The target was dihydroneopterin aldolase from Niastella, an enzyme of folate biosynthesis. Its binding site combined a strand edge and exposed hydrophobic loop residues with a helical surface rich in arginine and lysine. All structures and changes in binding described here were predicted by computation, and none was measured.

Target sequence: MVVIELNQVRLHAFHGIYEGEKLTGSEYEINVRVVYEEGDSTFDDLKNTINYVEILDIVKQRMRIPTGLLEKVADSIIRKIKHRYPFSSEISISIYKLDAPVENFQGKLGVTLLKKFDG

Starting sequence of the 77-residue helical minibinder: MSEEEEEEEQFEKFLKELLKRVRKRLEEYAKAGKYKELEEFYKTMMRTLKQLEAEEYREKLKKYYKELKEKVKEEKQ

The predicted pose of the binder on its target:
Amino acid sequence: MVVIELNQVRLHAFHGIYEGEKLTGSEYEINVRVVYEEGDSTFDDLKNTINYVEILDIVKQRMRIPTGLLEKVADSIIRKIKHRYPFSSEISISIYKLDAPVENFQGKLGVTLLKKFDG
Amino acid sequence: MSEEEEEEEQFEKFLKELLKRVRKRLEEYAKAGKYKELEEFYKTMMRTLKQLEAEEYREKLKKYYKELKEKVKEEKQ
């Protein structure tokens, strides 16, 4: 099997329901893993490979649309990746807000969504 | 209407509202004489709009900022 990874993608976005000014948004860290079986691939042929630049574009295009729940954003991104690369056997995404306004908290908060596909 | 069409519509509505609020904040800084904050906020929002790939809105903000600066000059005279 092959795992395509996008790690520590940093994007600015405007998700959530709590925004003081709502003008500055927040910094996010996104991690994506896409799993597929290589089959008879020689890795010299792009037919059975995944273009990680295109995955990055899917992430960017969805993240720029303000959404209340990060779970909804994560689900949407996985569905779009699966649609583009239907041979994918597993897709996971984590989305973390890096500057969460939580008292006495020095970390990141977010969601991880993992979907497996039989077929 | 497809999910992609709904998402684009939501994004356009967001950009329109964002620009409206950015203009208001710029005017508040200008009226208060906070010219360093005015410039810093403008630069921050231009960078944000570039990250959002919202070039039409970046051009609108640039034009608005230029007009606001001219208005400030005239009032100082």
């Amino acid at each position: 099997m092959v795992v395509i990874e996008l790690n520590q993608v940093r994007l600015h976005a405007f998700h959530g329901i709590y925004e003081g000014e709502k003008l500055t948004g927040s910094e996010y860290e996104i991690n994506v893993r896409v799993v597929y079986e290589e089959g008879d691939s020689t890795f010299d042929d792009l037919k059975n490979t995944i273009n990680y630049v295109e995955i990055l574009d899917i992430v960017k295009q969805r993240m720029r649309i303000p959404t209340g729940l990060l779970e909804k954003v994560a689900d949407s991104i996985i569905r779009k990746i699966k649609h583009r690369y239907p041979f994918s056997s597993e897709i996971s995404i984590s989305i973390y807000k890096l500057d969460a306004p939580v008292e006495n908290f020095q970390g990141k908060l977010g969601v991880t969504l993992l979907k497996k596909f039989d077929g | 209407m497809s999910e992609e069409e709904e998402e684009e519509e939501q994004f356009e509505k967001f950009l329109k509202e964002l620009l409206k609020r950015v203009r208001k904040r710029l005017e508040e800084y200008a009226k208060a004489g906070k010219y360093k904050e005015l410039e810093e906020f403008y630069k921050t929002m231009m960078r944000t709009l570039k990250q959002l790939e919202a070039e039409e809105y970046r051009e609108k903000l640039k034009k608005y900022y230029k007009e606001l600066k001219e208005k400030v000059k005239e009032e100082k005279q």

In the starting model, binder helix 1 met the basic surface with salt bridges from Glu3 to target Arg79, Glu7 to target Arg62 and Lys80, and Glu8 to target Arg64. Further along, it joined helix 2 in covering target Phe14 and Leu23. Each step made substitutions in the best binder so far, called the parent sequence, and only improvements were carried forward.

Step 1, Phe14Met + Arg21Asp, scored below the parent sequence. In helix 1, binder Phe14 had rested against target Phe14 and Pro66, and Arg21 against target Leu23. The variant could not be placed reliably, but losing an aromatic ring and putting a short acid beside a leucine may both have weakened the packing.

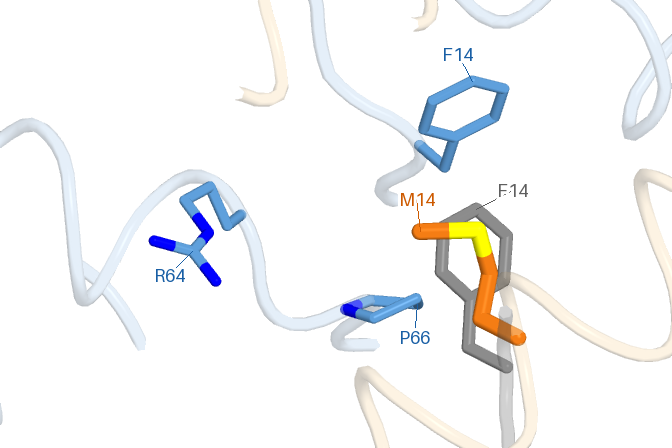
Phe14Met is shown with the old side chain in gray, the new one in orange, and target Phe14, Arg64 and Pro66 in blue. Dashes in these pictures mark polar contacts in a single prediction; the text counts only contacts that most of the models share.

In step 2, Glu3His + Phe11Gln was predicted to bind worse. It removed the acid paired with target Arg79 and the helix 1 ring that lay along target Arg64. Either loss could have mattered, and no dependable pose emerged to distinguish them.

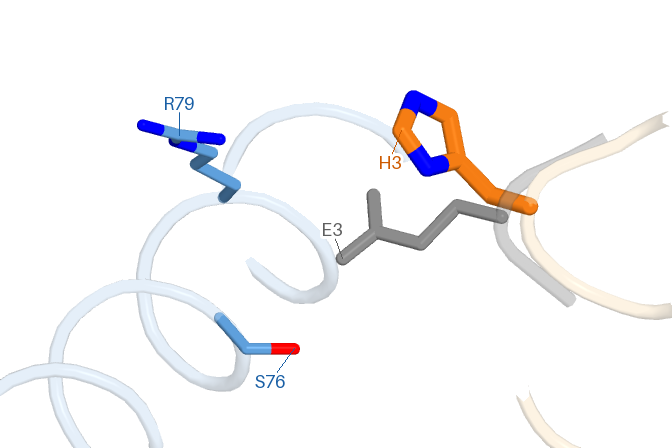
Glu3His is shown near target Ser76 and Arg79.

Glu7Asn + Leu18Val, in step 3, scored far below the parent sequence. Binder Glu7 had touched target Ile65 as well as forming salt bridges, while Leu18 had contacted target Leu23. The new arrangement was uncertain, although asparagine lacks the charge and valine the reach of the residues they replaced.

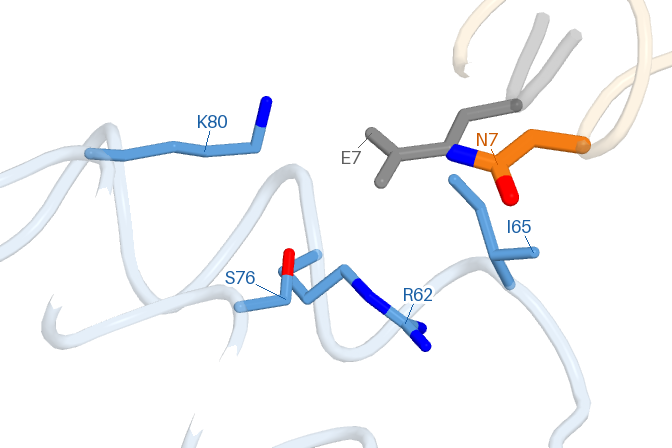
Glu7Asn is shown among target Arg62, Ile65, Ser76 and Lys80.

Step 4, Arg21Phe + Arg25Val, scored about level with the parent sequence and was not kept. Both helix 1 arginines had leaned on target Leu23. Binder Phe21 preserved that contact, Val25 made no lasting one, and Phe41 lost its contact with the same leucine. Hydrogen bonds appeared from binder Gln51 to the target His12 backbone and from the binder Leu52 backbone to target Arg64, but binder Glu53 approached the like-charged target Asp57. These gains and losses may have cancelled.

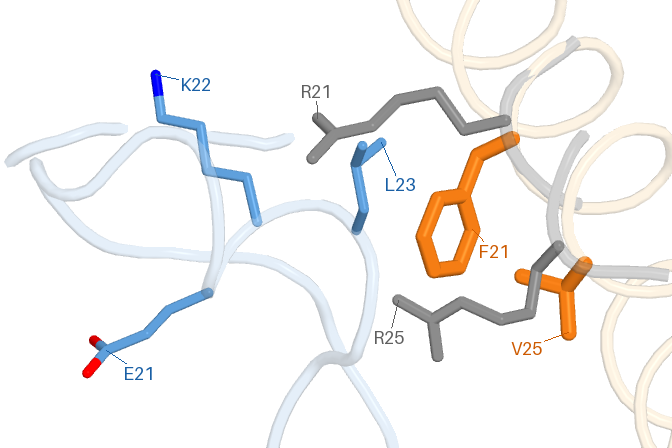
Arg21Phe + Arg25Val is shown beside target Glu21, Lys22 and Leu23.

Step 5 introduced Phe11Asp + Gln51Ser and was predicted to bind far worse. Binder Phe11 had covered target Arg64, and Gln51 in helix 2 had met target His12. No reliable complex was obtained. Although aspartate can pair with arginine, both new side chains were small and probably gave up useful contact surface.

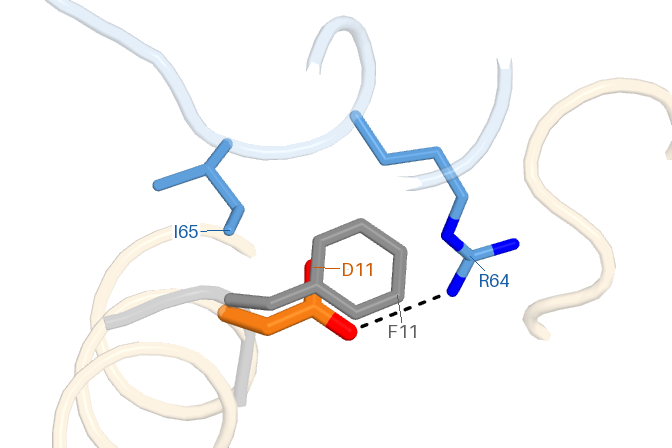
Phe11Asp is shown with target Arg64 and Ile65.

Phe14Leu + Arg21Leu scored below the parent sequence in step 6. Leucine offered nonpolar surface to target Phe14, Pro66 and Leu23, which the old residues had touched, yet the binder's placement became uncertain. As in step 1, the flat ring at binder position 14 may have been hard to replace, but Arg21 changed on both occasions.

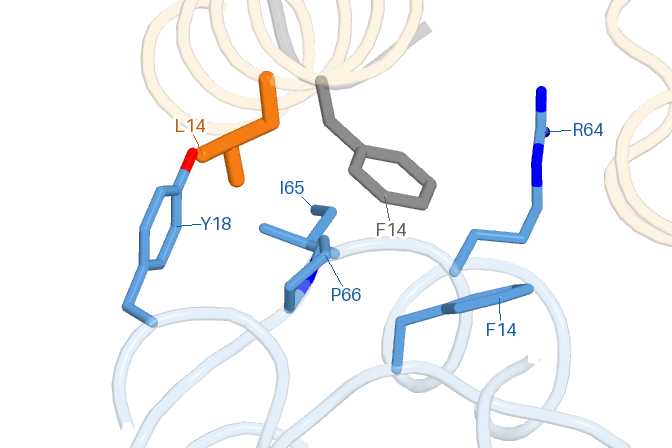
Phe14Leu is shown with target Phe14, Tyr18, Arg64, Ile65 and Pro66.

In step 7, Glu7Tyr + Leu18Asp was predicted to bind far worse. The pair took an acid away from target Arg62 and Lys80 and introduced one where leucine had met target Leu23. Both substitutions plausibly mismatched their surroundings, though the pose was too doubtful to confirm this.

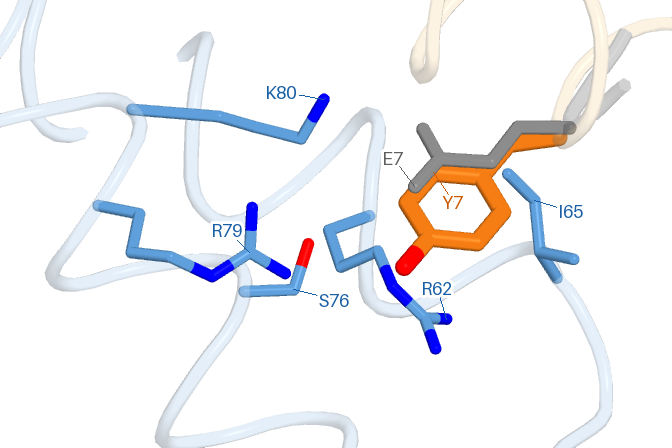
Glu7Tyr, with the variant laid onto the earlier design's pose, is shown near target Arg62, Ile65, Arg79 and Lys80.

Step 8, Glu7Lys + Phe14Tyr, also scored far below the parent sequence. Lysine reversed the charge facing target Arg62 and Lys80, and tyrosine added a hydroxyl to the ring that had met target Phe14 and Pro66. Repulsion and the cost of burying a polar group were possible causes, but the new contacts could not be established.

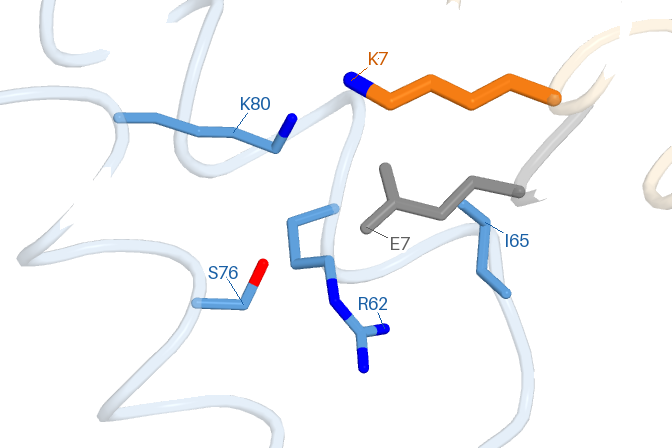
Glu7Lys is shown with target Arg62, Ile65, Ser76 and Lys80.

With Glu7Val + Gln51Leu in step 9, the design was predicted to bind worse. Nonpolar residues replaced those that had touched target Ile65 and His12, and no trustworthy pose resulted. Valine could in principle pack against isoleucine, but it could not supply the salt bridges of binder Glu7.

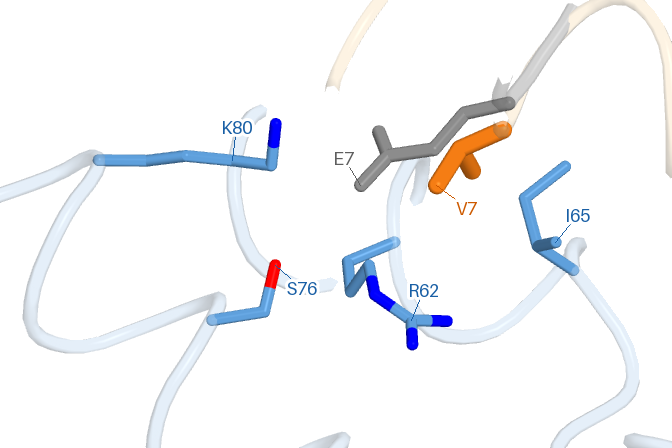
Glu7Val is shown near target Arg62, Ile65, Ser76 and Lys80.

Step 10, Lys43Arg + Lys62Arg, left predicted binding about the same and was not retained. These binder positions, in helices 2 and 3, had no persistent contact with the target before or after, and both kept their charge. A hydrogen bond appeared between binder Glu3 and target Ser76 without evident benefit.

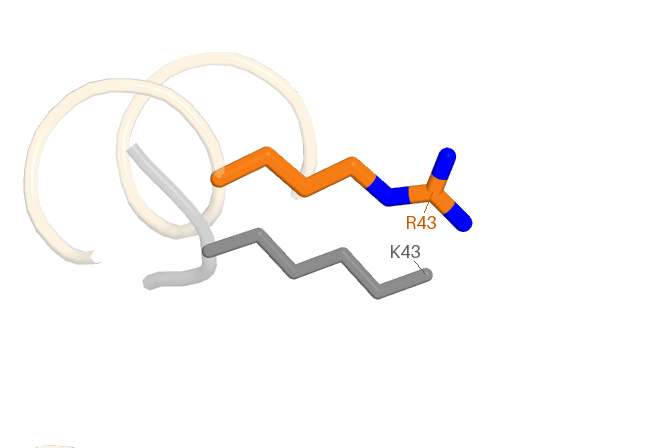
Lys43Arg is shown with no target residue close enough to be drawn.

Glu3Leu + Glu7Arg, in step 11, scored far below the parent sequence. The glutamates had paired with target Arg79, Arg62 and Lys80. The variant had no well-defined position on the target, as might be expected when a nonpolar residue and a positive one replace acids facing a basic patch.

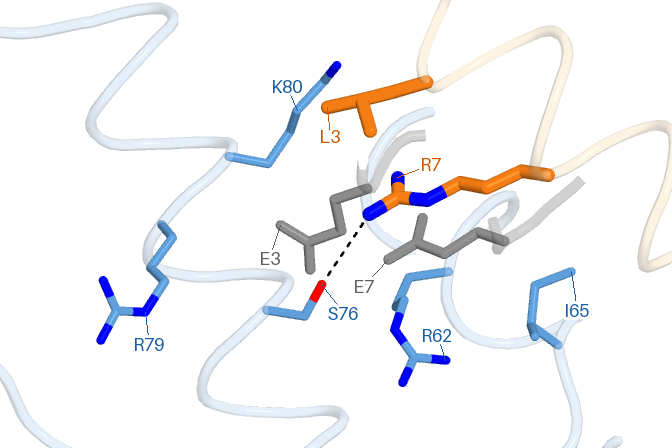
Glu3Leu + Glu7Arg is shown with target Arg62, Ile65, Ser76, Arg79 and Lys80.

In step 12, Glu7Gln + Arg21His was predicted to bind worse. Glutamine kept the shape of the salt-bridging glutamate without its charge, while histidine shortened the side chain beside target Leu23. The pose was again unreliable. Every replacement of binder Glu7 had accompanied a decline, suggesting that its charge mattered, although none was made alone.

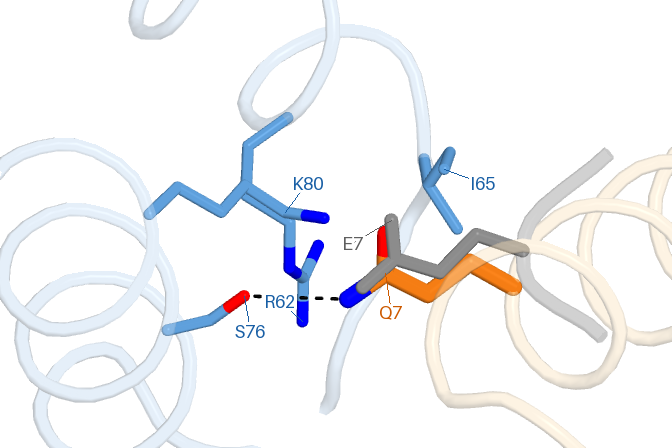
Glu7Gln is shown among target Arg62, Ile65, Ser76 and Lys80.

Step 13, Arg21Lys + Arg25Gln, scored on a par with the parent sequence, which therefore remained the starting design. Binder Lys21 lay against target Leu23 as arginine had, whereas Gln25 only grazed it. Together with step 4, this suggested that neither position specifically needed arginine, and that a long hydrocarbon stem or a phenyl ring could serve at position 21.

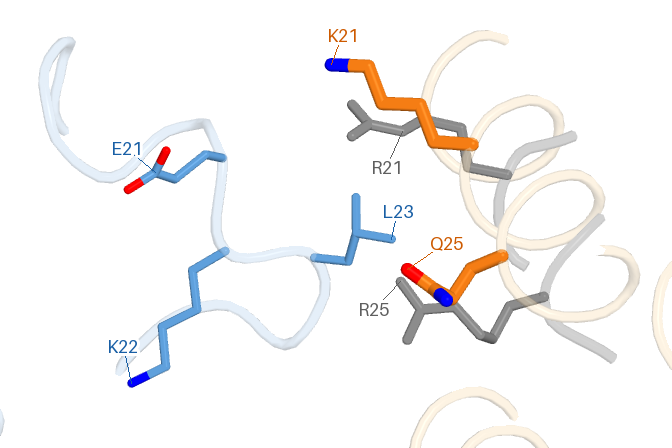
Arg21Lys + Arg25Gln is shown beside target Glu21, Lys22 and Leu23.

Step 14, Leu18His + Leu52Phe, scored far above the parent sequence and replaced it. Where binder Leu18 had touched only target Leu23, His18 packed against both target Phe14 and Leu23 and hydrogen-bonded to the Leu23 backbone. In helix 2, binder Phe52 kept the leucine's contact with target Phe14 and also engaged target Arg64, through packing and a hydrogen bond from the binder backbone. Neighbouring binder Gln51 gained contact with target Leu11 and a hydrogen bond to the target His12 backbone.

Histidine can combine ring packing with hydrogen bonding, which probably suited a loop exposing both nonpolar side chains and backbone, and phenylalanine offered a broader face than leucine. Because the substitutions came together, the gain could not be assigned to either.

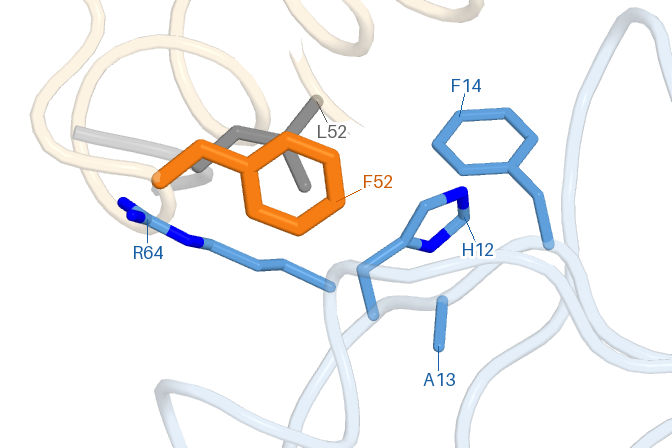
Leu52Phe is shown with target His12, Ala13, Phe14 and Arg64.

In step 15, Gln51Leu + Phe52Leu was predicted to bind far worse than the new parent sequence. Binder Leu51 still touched target His12 but lost the hydrogen bond and the contact with target Leu11. Binder Leu52 stayed on target Phe14 but released target Arg64. The unchanged binder His18 also lost its hydrogen bond and its contact with target Phe14, suggesting that its fit depended on how helix 2 was seated. New contacts, including binder Met45 with target Leu23, did not compensate.

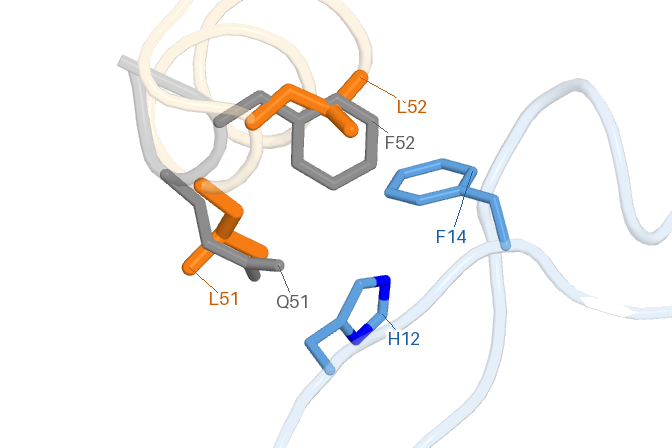
Gln51Leu + Phe52Leu is shown near target His12 and Phe14, with the old binder laid onto the new pose.

Phe14Tyr + Phe52Arg scored far below the parent sequence in step 16. Binder Tyr14 kept contact with target Pro66 but left target Phe14, while Arg52 remained on target Phe14 but lost target Arg64. Both new residues hydrogen-bonded to the target Lys22 backbone, and further hydrogen bonds formed along helix 1, yet binder His18 suffered the same losses as in step 15. The added polar contacts apparently could not make up for disrupted packing around target Phe14.

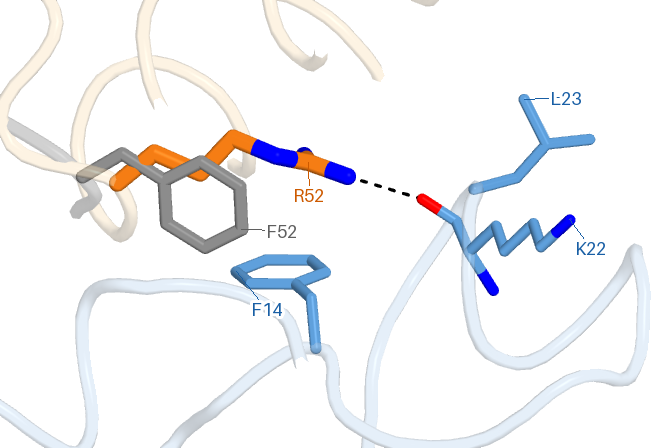
Phe52Arg is shown near target Phe14, Lys22 and Leu23, with the old binder laid onto the new pose.

Step 17, Glu3Ser + Gln51Leu, was predicted to bind worse. Binder Ser3 lost the salt bridge to target Arg79 and only brushed target Lys80, and Leu51 again retained just its packing on target His12. Despite some added packing on target Leu23 and Thr24, binder Glu7 lost its salt bridge to target Arg62, and Phe52 its hydrogen bond to target Arg64. The decline was smaller than in step 15, which shared Gln51Leu, hinting at a contribution from the Phe52 ring without isolating it.

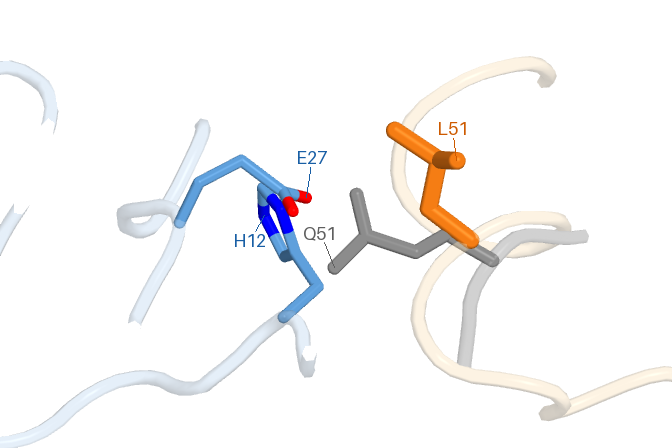
Gln51Leu is shown near target His12 and Glu27, with the old binder laid onto the new pose.

Step 18, Arg25Glu + Phe41Leu, scored above the parent sequence and was adopted. The new residues, in helices 1 and 2, contacted target Leu23 just as the old ones had. Around them, binder Arg21 and Val22 gained contact with that leucine, and Thr44 with target Thr24. The smaller Leu41 may have let the target loop settle closer, and Glu25 may have steadied binder Arg21 one helical turn away, but their effects were not separated.

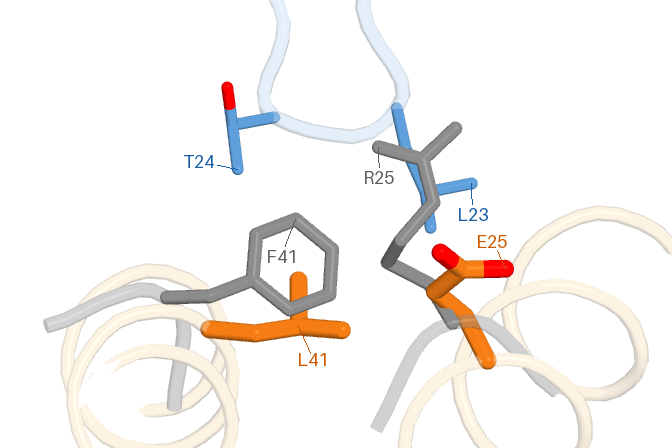
Arg25Glu + Phe41Leu is shown beside target Leu23 and Thr24.

The best design overall carried Leu18His + Arg25Glu + Phe41Leu + Leu52Phe. It was predicted to bind far better than the starting design, with a confidently modelled interface.

Final sequence: MSEEEEEEEQFEKFLKEHLKRVRKELEEYAKAGKYKELEELYKTMMRTLKQFEAEEYREKLKKYYKELKEKVKEEKQ

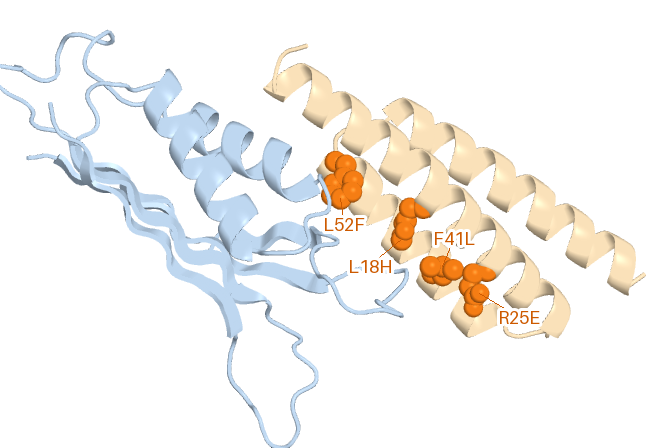
The final complex is shown with the target in pale blue, the binder in pale orange, and the side chains that differ from the start as orange spheres.

Taken together, the predictions favored a binder that surrounded target Phe14 with rings and hydrogen-bonded to the nearby backbone. That meant phenylalanine at binder positions 14 and 52, histidine at 18 for the target Leu23 backbone, and glutamine at 51 for the target His12 backbone. Against the basic surface, they favored glutamate at binder positions 3 and especially 7, with Phe11 and the untested Glu8 on target Arg64. Around target Leu23, binder positions 21 and 25 tolerated several side chains, and Glu25 with Leu41 was the preferred combination.

Since all substitutions were paired, these preferences for individual positions remained inferences. The predictions argued against neutralizing or reversing the acids facing the basic patch, placing aspartate against the target's hydrophobic loop, removing the hydrogen-bonding amide of binder Gln51, and exchanging binder Phe11, Phe14 or Phe52 for smaller or more polar side chains.